Scientist: How does a nanobody grip a surface that mixes oily side chains with acidic and basic ones? That is the problem at this helix-and-loop site on a bacterial DinB-like domain-containing protein.

The target sequence is: MTWRPVEGMLTLGQLVRHLAQAEMMCQEVVKGHWDLKQLLAVRRDLDLIEATGPAENLMAELALLEVTHRETLELLGTLTDEDLARSMNGLAGRVTLYDVILGLCEHEAHHRGQIVAYLRMLGIEHLSPWGF

The starting nanobody is: QVQLVESGGGLVQPGGSLRLSCAASGFTDDNYSIAWFRQAPGKEREGVSWLIVGYGYTTYVDSVKDRFTISRHNANNTVYLQMNMLKPEDTAIYYCAALRGKFLTYTAGAYDYWGQGTQVTVSS

This is the structural model for those sequences.
């Protein structure tokens, strides 16, 4: 589905890709390849549609998210309390890896709300965003 | 160190085919993505095809969809761009670019590694 609510907003497929790519970036931070300041600087000046790229096949994007999320969970399952306390540069000072992971959760909740709004605009029945 | 080397460009008539190669070396695992960008004279560099290596995920811009196919051969660490039904507007320098991590973007500035480019000319 390539529908979007208005010009300039992500399609539903692009929203799903955006969630997957946020997890991919978080994986790189966990592995020590990037810090949060570098990650956020890369995204600061990007048009969100340009940053996401083509995502015409919603089922393919859902499959990509599923694989990505499974890898994220496996990686997070290897972390110790010491790993979570590791500090790095954030936008306004030092943050921990725990803070970065919490930020990923907040990012997902934000876009889950968008997805629910999209589904309601399309008249599609859906489960509660809270899982019950 | 990562190096990308393109080959396979040339002159071809409209409706013809070319296969570009991007030999990637210096990656120690499949945690990267490859994109083909192109730049026509007087225009900005634009992405045309993407491969997330670790997932085998591919995607394309609409203007090349169904004509171009990106693929990878694990045995030689080479990414290919098969270009069919070529049109004069496909004339450009084609660049192979790579980004660490399993994600993609249209934004050329996000890619860390670049080849030198290979010329594709579609003309009678």
């Amino acid at each position: 589905m390539t529908w979007r609510p208005v010009e300039g907003m992500l399609t539903l497929g692009q929203l799903v890709r955006h969630l997957a790519q946020a997890e991919m970036m978080c994986q790189e931070v966990v592995k020590g390849h990037w810090d949060l300041k570098q990650l956020l600087a890369v995204r600061r000046d990007l048009d969100l549609i340009e940053a996401t790229g083509p995502a015409e096949n919603l089922m393919a994007e859902l499959a990509l998210l599923e694989v990505t999320h499974r890898e994220t969970l496996e990686l997070l399952g290897t972390l110790t309390d010491e790993d979570l306390a590791r500090s790095m540069n954030g936008l306004a000072g030092r943050v921990t890896l725990y803070d970065v992971i919490l930020g990923l959760c907040e990012h997902e909740a934000h876009h889950r709300g968008q997805i629910v709004a999209y589904l309601r605009m399309l008249g599609i029945e859906h489960l509660s965003p809270w899982g019950f | 160190q990562v190096q990308l080397v393109e080959s396979g460009g040339g002159l071809v008539q409209p409706g013809g085919s070319l296969r570009l190669s991007c030999a990637a070396s210096g990656f120690t695992d499949d945690n990267y993505s490859i994109a083909w960008f192109r730049q026509a004279p007087g225009k900005e560099r634009e992405g045309v095809s993407w491969l997330i290596v670790g997932y085998g995920y591919t995607t394309y811009v609409d203007s090349v969809k169904d004509r171009f196919t990106i693929s990878r051969h694990n045995a030689n660490n080479t990414v290919y761009l098969q270009m069919n039904m070529l049109k004069p507007e496909d004339t450009a320098i084609y660049y192979c670019a790579a980004l660490r991590g399993k994600f993609l973007t249209y934004t050329a500035g996000a890619y860390d590694y670049w080849g030198q480019g290979t010329q594709v000319t579609v003309s009678s």

Colleague: It has to cover the nonpolar parts without stranding the charges. All structures and outcomes here are computed, and none is confirmed by experiment. Numbering runs sequentially along each chain, without an antibody scheme. Every replacement is in the binder, and each trial is compared with the template, the best design so far.

Scientist: What comes of T to R at position 59 in CDR2, with L to G at position 104 in CDR3?

Colleague: The predicted effect is strongly negative. T59 only grazes the target, while L104's backbone hydrogen-bonds to target Q21. The variant has no reliable pose, so contacts cannot explain the loss.

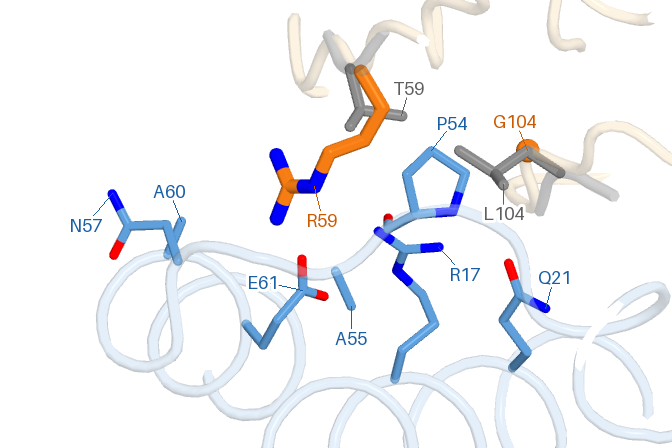
T to R at position 59 and L to G at position 104, overlaid on the earlier pose near target R17, Q21 and P54, with old side chains gray, new ones orange and target residues blue. Dashes in these pictures mark polar contacts in a single prediction; the description keeps to bonds found in a majority of the models.

Scientist: And N to D at position 31 in CDR1, with G to Y at position 101 and T to R at position 107 in CDR3?

Colleague: These are expected to help, and become the template. D31 trades a hydrogen bond to target E28 for a salt bridge to target K31. Where there was little contact, Y101 now rests against target E28 and W34, hydrogen-bonding to the latter, and R107 pairs with target D45. Any of them could contribute.

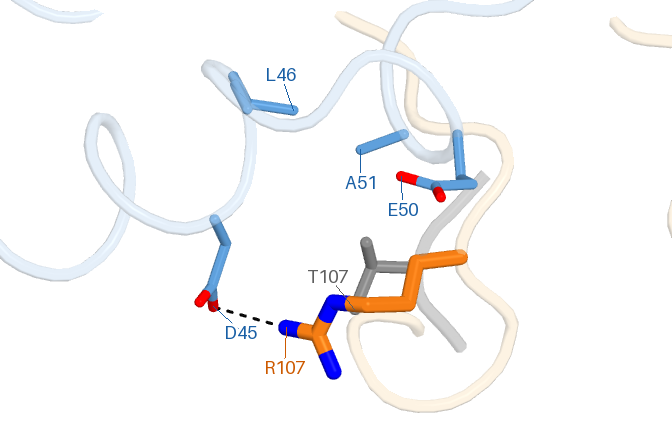
T to R at position 107, near target D45, L46, E50 and A51.

Scientist: What about G to R at position 54 and Y to F at position 57, both in CDR2?

Colleague: The predicted effect is positive, and both carry forward. Position 54, previously without a steady partner, forms a salt bridge with target E71. F57 gives up hydrogen bonds to target R17 and E61 but lies against both, plus A60 and L64. The new charge pair and packing may outweigh those bonds and the loss of binder D31's salt bridge.

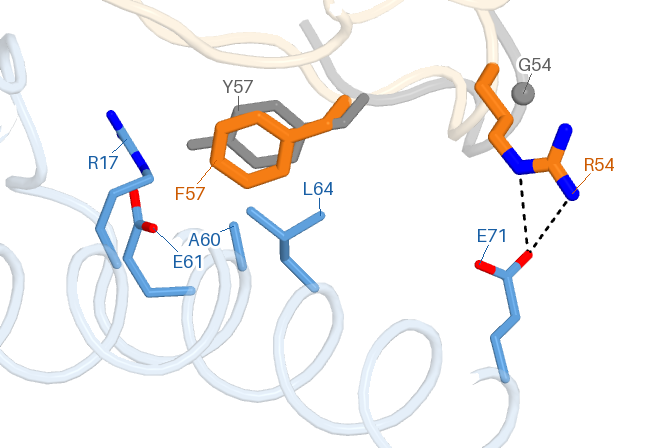
G to R at position 54 and Y to F at position 57, with target R17, E61, L64 and E71.

Scientist: Suppose we take F to R at position 57, T to Q at position 59 and, in CDR3, L to W at position 99?

Colleague: That is expected to hurt badly. R57 pairs with target E61, but leaves L64 and sits near the positive R17, probably a poor exchange. Q59 hydrogen-bonds to target R17 instead of P54's backbone, and W99 newly reaches target V42.

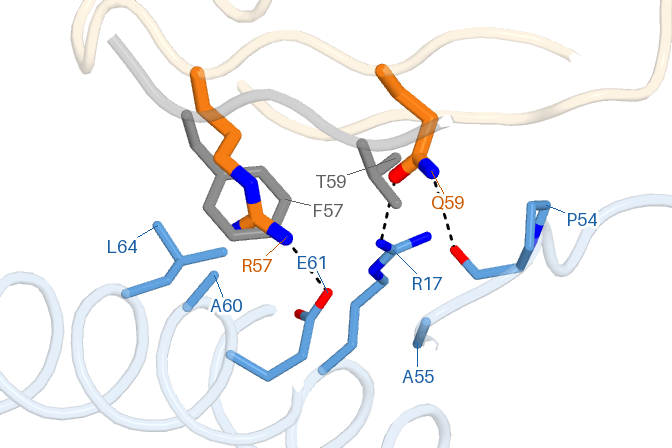
F to R at position 57 and T to Q at position 59, near target R17, P54 and E61.

Scientist: How about L to D at position 104 with R to Q at position 107?

Colleague: A large negative effect is predicted. In the template, L104's backbone binds target Q21 and R107 only brushes the target. No dependable pose emerges, leaving the cause unclear.

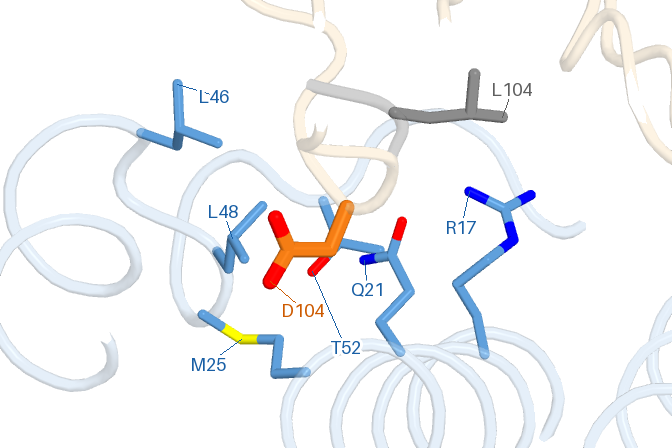
L to D at position 104, overlaid on the earlier pose near target R17, Q21 and M25.

Scientist: Within CDR3, what do K to F at position 102 and F to Y at position 103 do?

Colleague: They are expected to hurt. F102 still touches target M24 but loses lysine's hydrogen bond to Q27. F103 nestles among target Q21, M24, M25, W34, L46 and L48, whereas Y103 meets M25 and V42. A hydroxyl may fit poorly in those largely nonpolar surroundings.

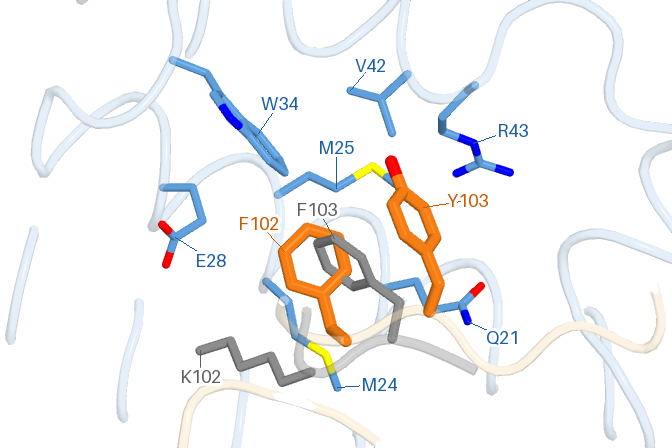
K to F at position 102 and F to Y at position 103, near target M24, M25 and W34.

Scientist: And L to Q at position 99 with F to D at position 103?

Colleague: The predicted effect is heavily negative. Neither residue at 99 has a steady partner. D103 abandons the ring's nonpolar contacts for a salt bridge with target R43, which suggests that a charge pair cannot replace that packing.

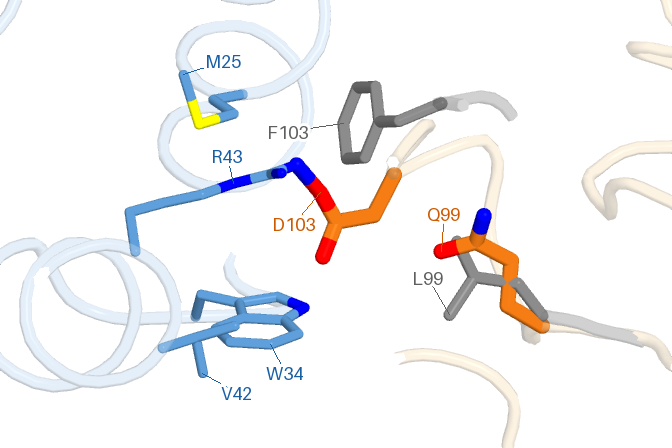
L to Q at position 99 and F to D at position 103, with the old binder overlaid on the new pose near target M25, W34 and R43.

Scientist: What follows from I to F at position 52 in CDR2, Y to G at position 101 and T to H at position 105 in CDR3?

Colleague: They are expected to hurt considerably. Position 52 shifts from target L64 to M24, and G101 loses contact with target W34 and L46. H105 touches target L46 and A51 but lacks threonine's hydrogen bonds to their backbone. The blame cannot be divided.

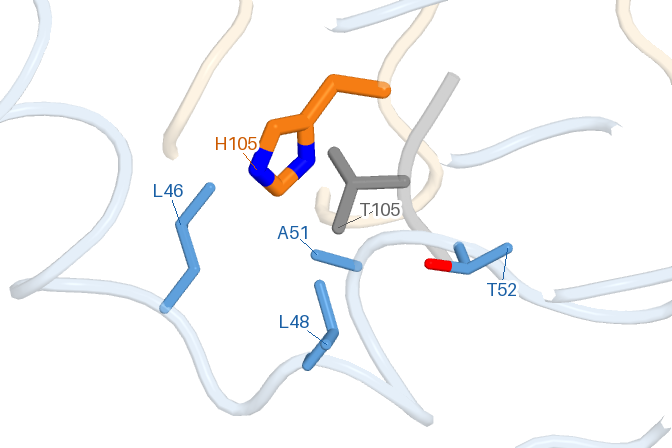
T to H at position 105, near target L46 and A51.

Scientist: Take R to N at position 54 with Y to T at position 101?

Colleague: Here the predicted effect is sharply negative. Short, neutral N54 cannot keep the salt bridge to target E71, and T101 no longer reaches target W34 or L46. Both losses plausibly matter.

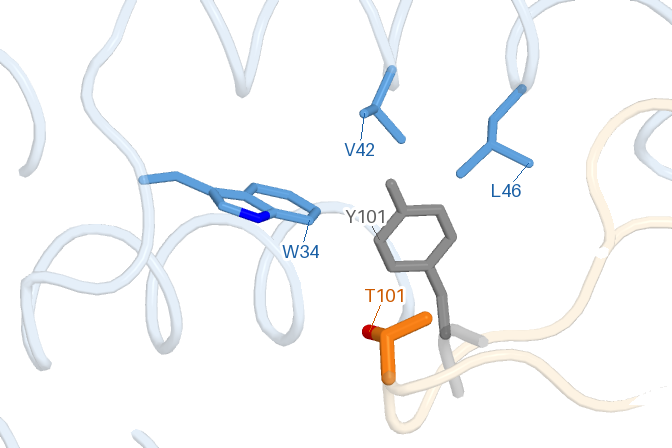
Y to T at position 101, near target W34 and L46.

Scientist: What of I to P at position 52, T to I at position 59 and, in CDR3, Y to S at position 106?

Colleague: Expect these to hurt greatly. The original residues contact target L64, P54, and A51 and G53, respectively. Proline might distort CDR2, but without a trustworthy pose that remains a guess.

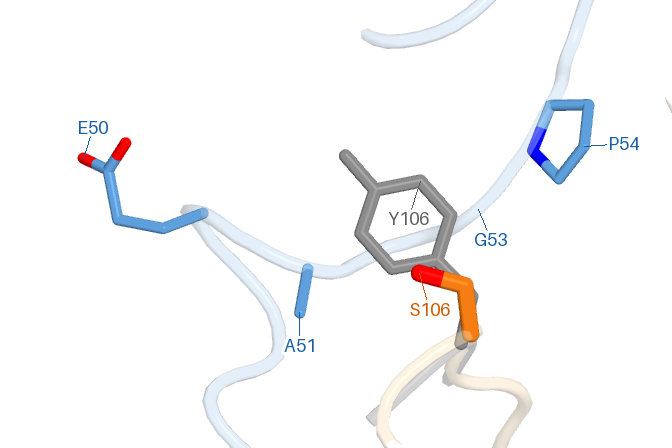
Y to S at position 106, overlaid on the earlier pose near target A51 and G53.

Scientist: And Y to L at position 55 in CDR2, T to V at position 59 and L to W at position 99?

Colleague: The predicted effect is negative and large. Y55 covers target M24, L64 and V67 and hydrogen-bonds to E71, while leucine merely skims them. V59 lacks the hydroxyl that binds target P54's backbone. W99 adds contact with target V42 and L46, apparently too little to compensate.

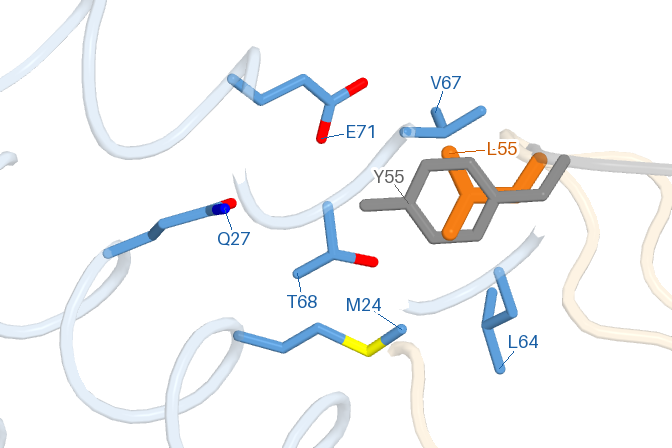
Y to L at position 55, near target M24, L64, V67 and E71.

Scientist: How do Y to D at position 101 and R to S at position 107 fare?

Colleague: The predicted effect is about neutral, and the template stays. D101 loses target L46 but still touches W34, unlike glycine or threonine there. S107 gains packing and a backbone hydrogen bond with target E50, which arginine lacks. Gains and losses may cancel.

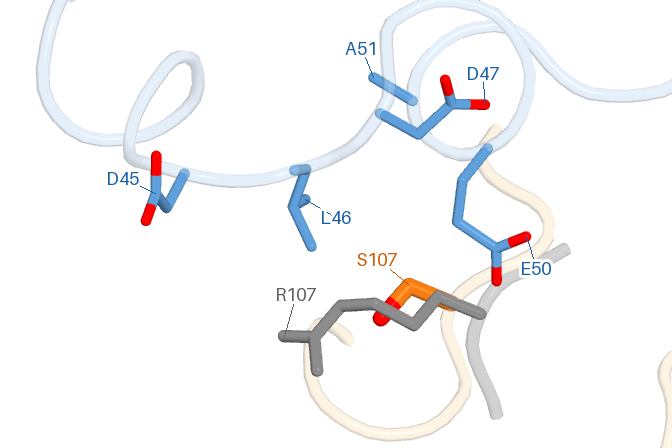
R to S at position 107, near target D45, E50 and A51.

Scientist: What about F to Y at position 57, Y to D at position 101 and L to F at position 104?

Colleague: This set is expected to hurt severely. Y57 regains hydrogen bonds to target R17 and E61 but loses packing against R17 and A60. D101 keeps target W34, though now near the like-charged E28. F104 adds contact with target R17, yet the binder's hold on target P54 loosens, perhaps because the loops shift.

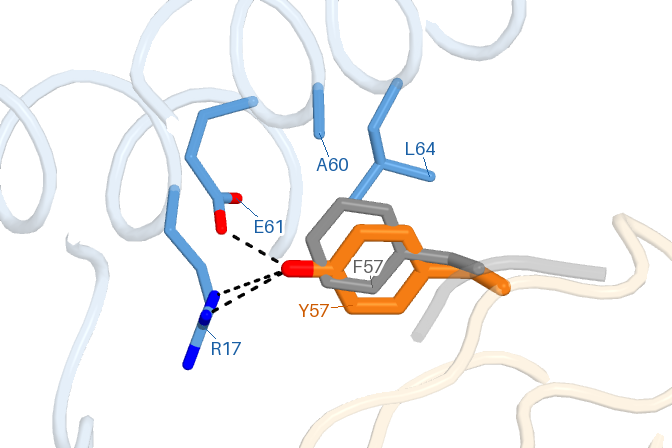
F to Y at position 57, near target R17, A60, E61 and L64.

Scientist: Consider K to G at position 102, L to W at position 104 and T to S at position 105?

Colleague: Their predicted effect is strongly negative. G102 loses the hydrogen bond to target Q27 and most contact with M24. S105 loses its bonds to the backbone of target L46 and A51. W104 spreads across target R17, Q21 and M24, but that extra coverage does not rescue the combination.

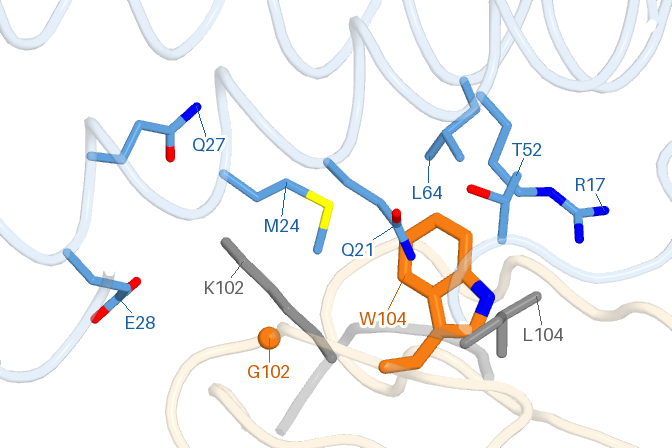
K to G at position 102 and L to W at position 104, near target R17, Q21, M24 and Q27.

Scientist: And Y to G at position 106 with R to L at position 107?

Colleague: The pair is expected to help, and becomes the template. G106 sheds the ring's packing against target A51 and G53, but its backbone now hydrogen-bonds to that of target E50 as well as A51. L107 settles against target L46, E50 and A51, which arginine hardly engages. Glycine's flexibility may let the two backbones meet while leucine covers the nonpolar surface.

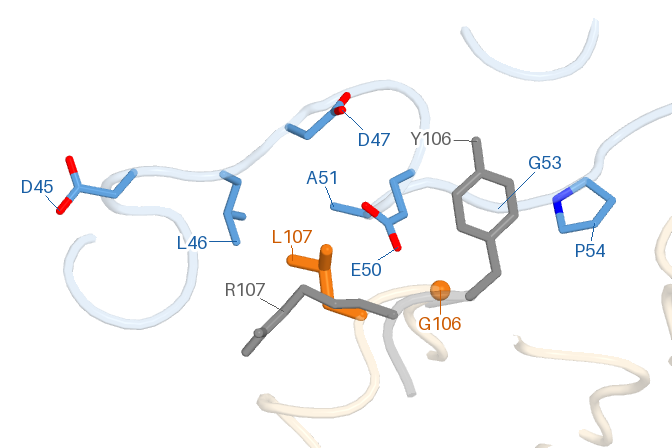
Y to G at position 106 and R to L at position 107, near target L46, E50 and A51.

Scientist: What happens with R to N at position 54 and F to Y at position 103?

Colleague: The predicted effect is very negative. Y103 keeps the ring's contacts with target Q21, M25 and W34, while N54 loses the salt bridge to target E71. That makes the missing charge the more visible suspect, without clearing the hydroxyl.

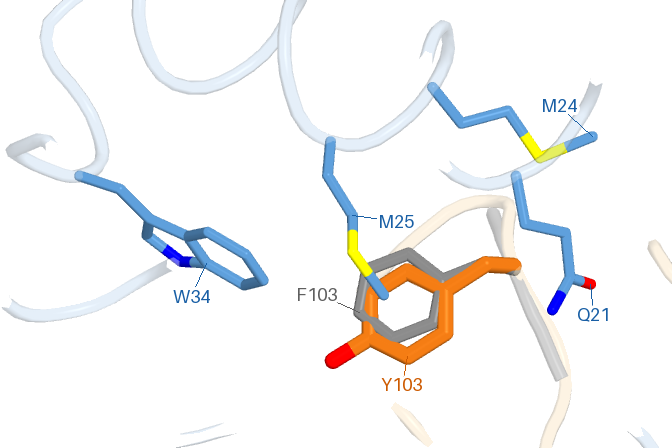
F to Y at position 103, near target Q21, M25 and W34.

Scientist: How about F to M at position 57, K to Y at position 102 and F to Y at position 103?

Colleague: They are expected to hurt substantially. The trial alters both phenylalanine contacts and removes the lysine that now also pairs with target E71. No credible pose shows which change matters.

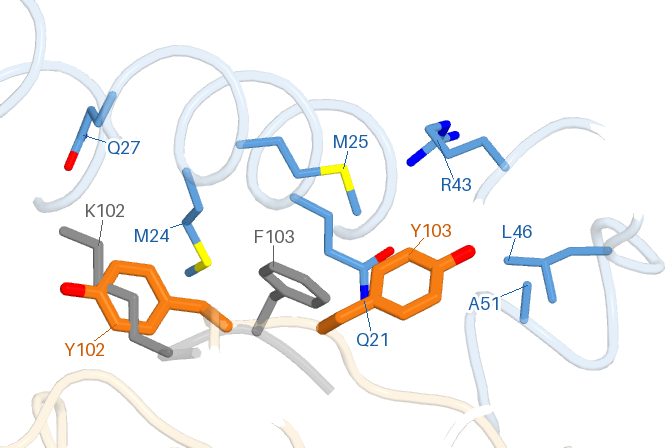
K to Y at position 102 and F to Y at position 103, near target M24, M25 and Q27.

Scientist: And F to V at position 103 with L to D at position 104?

Colleague: A large negative effect is predicted, with no reliable pose. Valine may be too small to span target Q21, M25 and W34 as F103 does, and aspartate replaces the leucine lying against target R17.

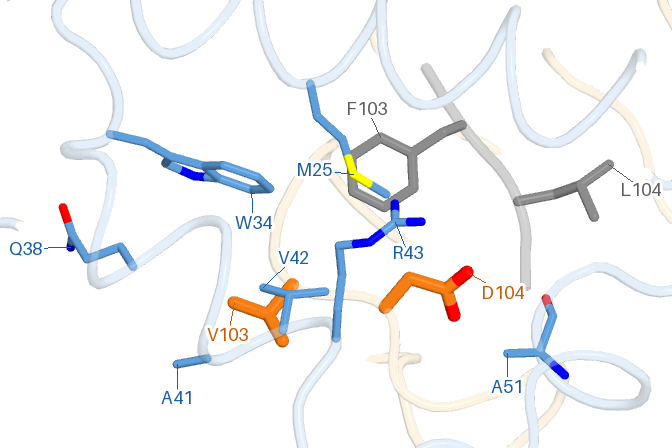
F to V at position 103 and L to D at position 104, overlaid on the earlier pose near target M25 and W34.

Scientist: Which design comes out best?

Colleague: The one carrying D31, R54, F57, Y101, G106 and L107. Its predicted interface is confident and far better than the start's.

Its sequence is: QVQLVESGGGLVQPGGSLRLSCAASGFTDDDYSIAWFRQAPGKEREGVSWLIVRYGFTTYVDSVKDRFTISRHNANNTVYLQMNMLKPEDTAIYYCAALRYKFLTGLAGAYDYWGQGTQVTVSS

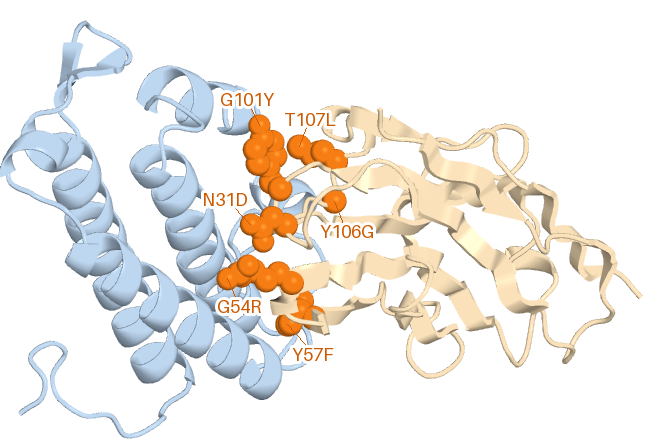
The final complex, with target pale blue, binder pale orange and side chains differing from the start as orange spheres.

Scientist: So what does this target want?

Colleague: The predictions favor aromatic packing bordered by well-placed polar groups, though every replacement comes with others, so individual roles are inferred. In CDR2, they favor arginine at 54 for target E71, tyrosine at 55 over the M24, L64 and V67 patch, phenylalanine at 57 by target A60 and L64, and threonine at 59 for target P54's backbone.

In CDR3, they favor a residue at 101 that reaches target W34, lysine at 102 for target Q27 and E71, phenylalanine at 103 against target M25 and W34, and leucine at 104 beside target R17. Threonine, glycine and leucine at 105 to 107 suit the target's L46, E50 and A51 through backbone hydrogen bonds and nonpolar contact.

They disfavor combinations that remove the positive charges at 54 or 102, shrink the rings at 55 or 103, put charge at 57, 103 or 104, or add bulk at 99 or 104 while giving up existing contacts.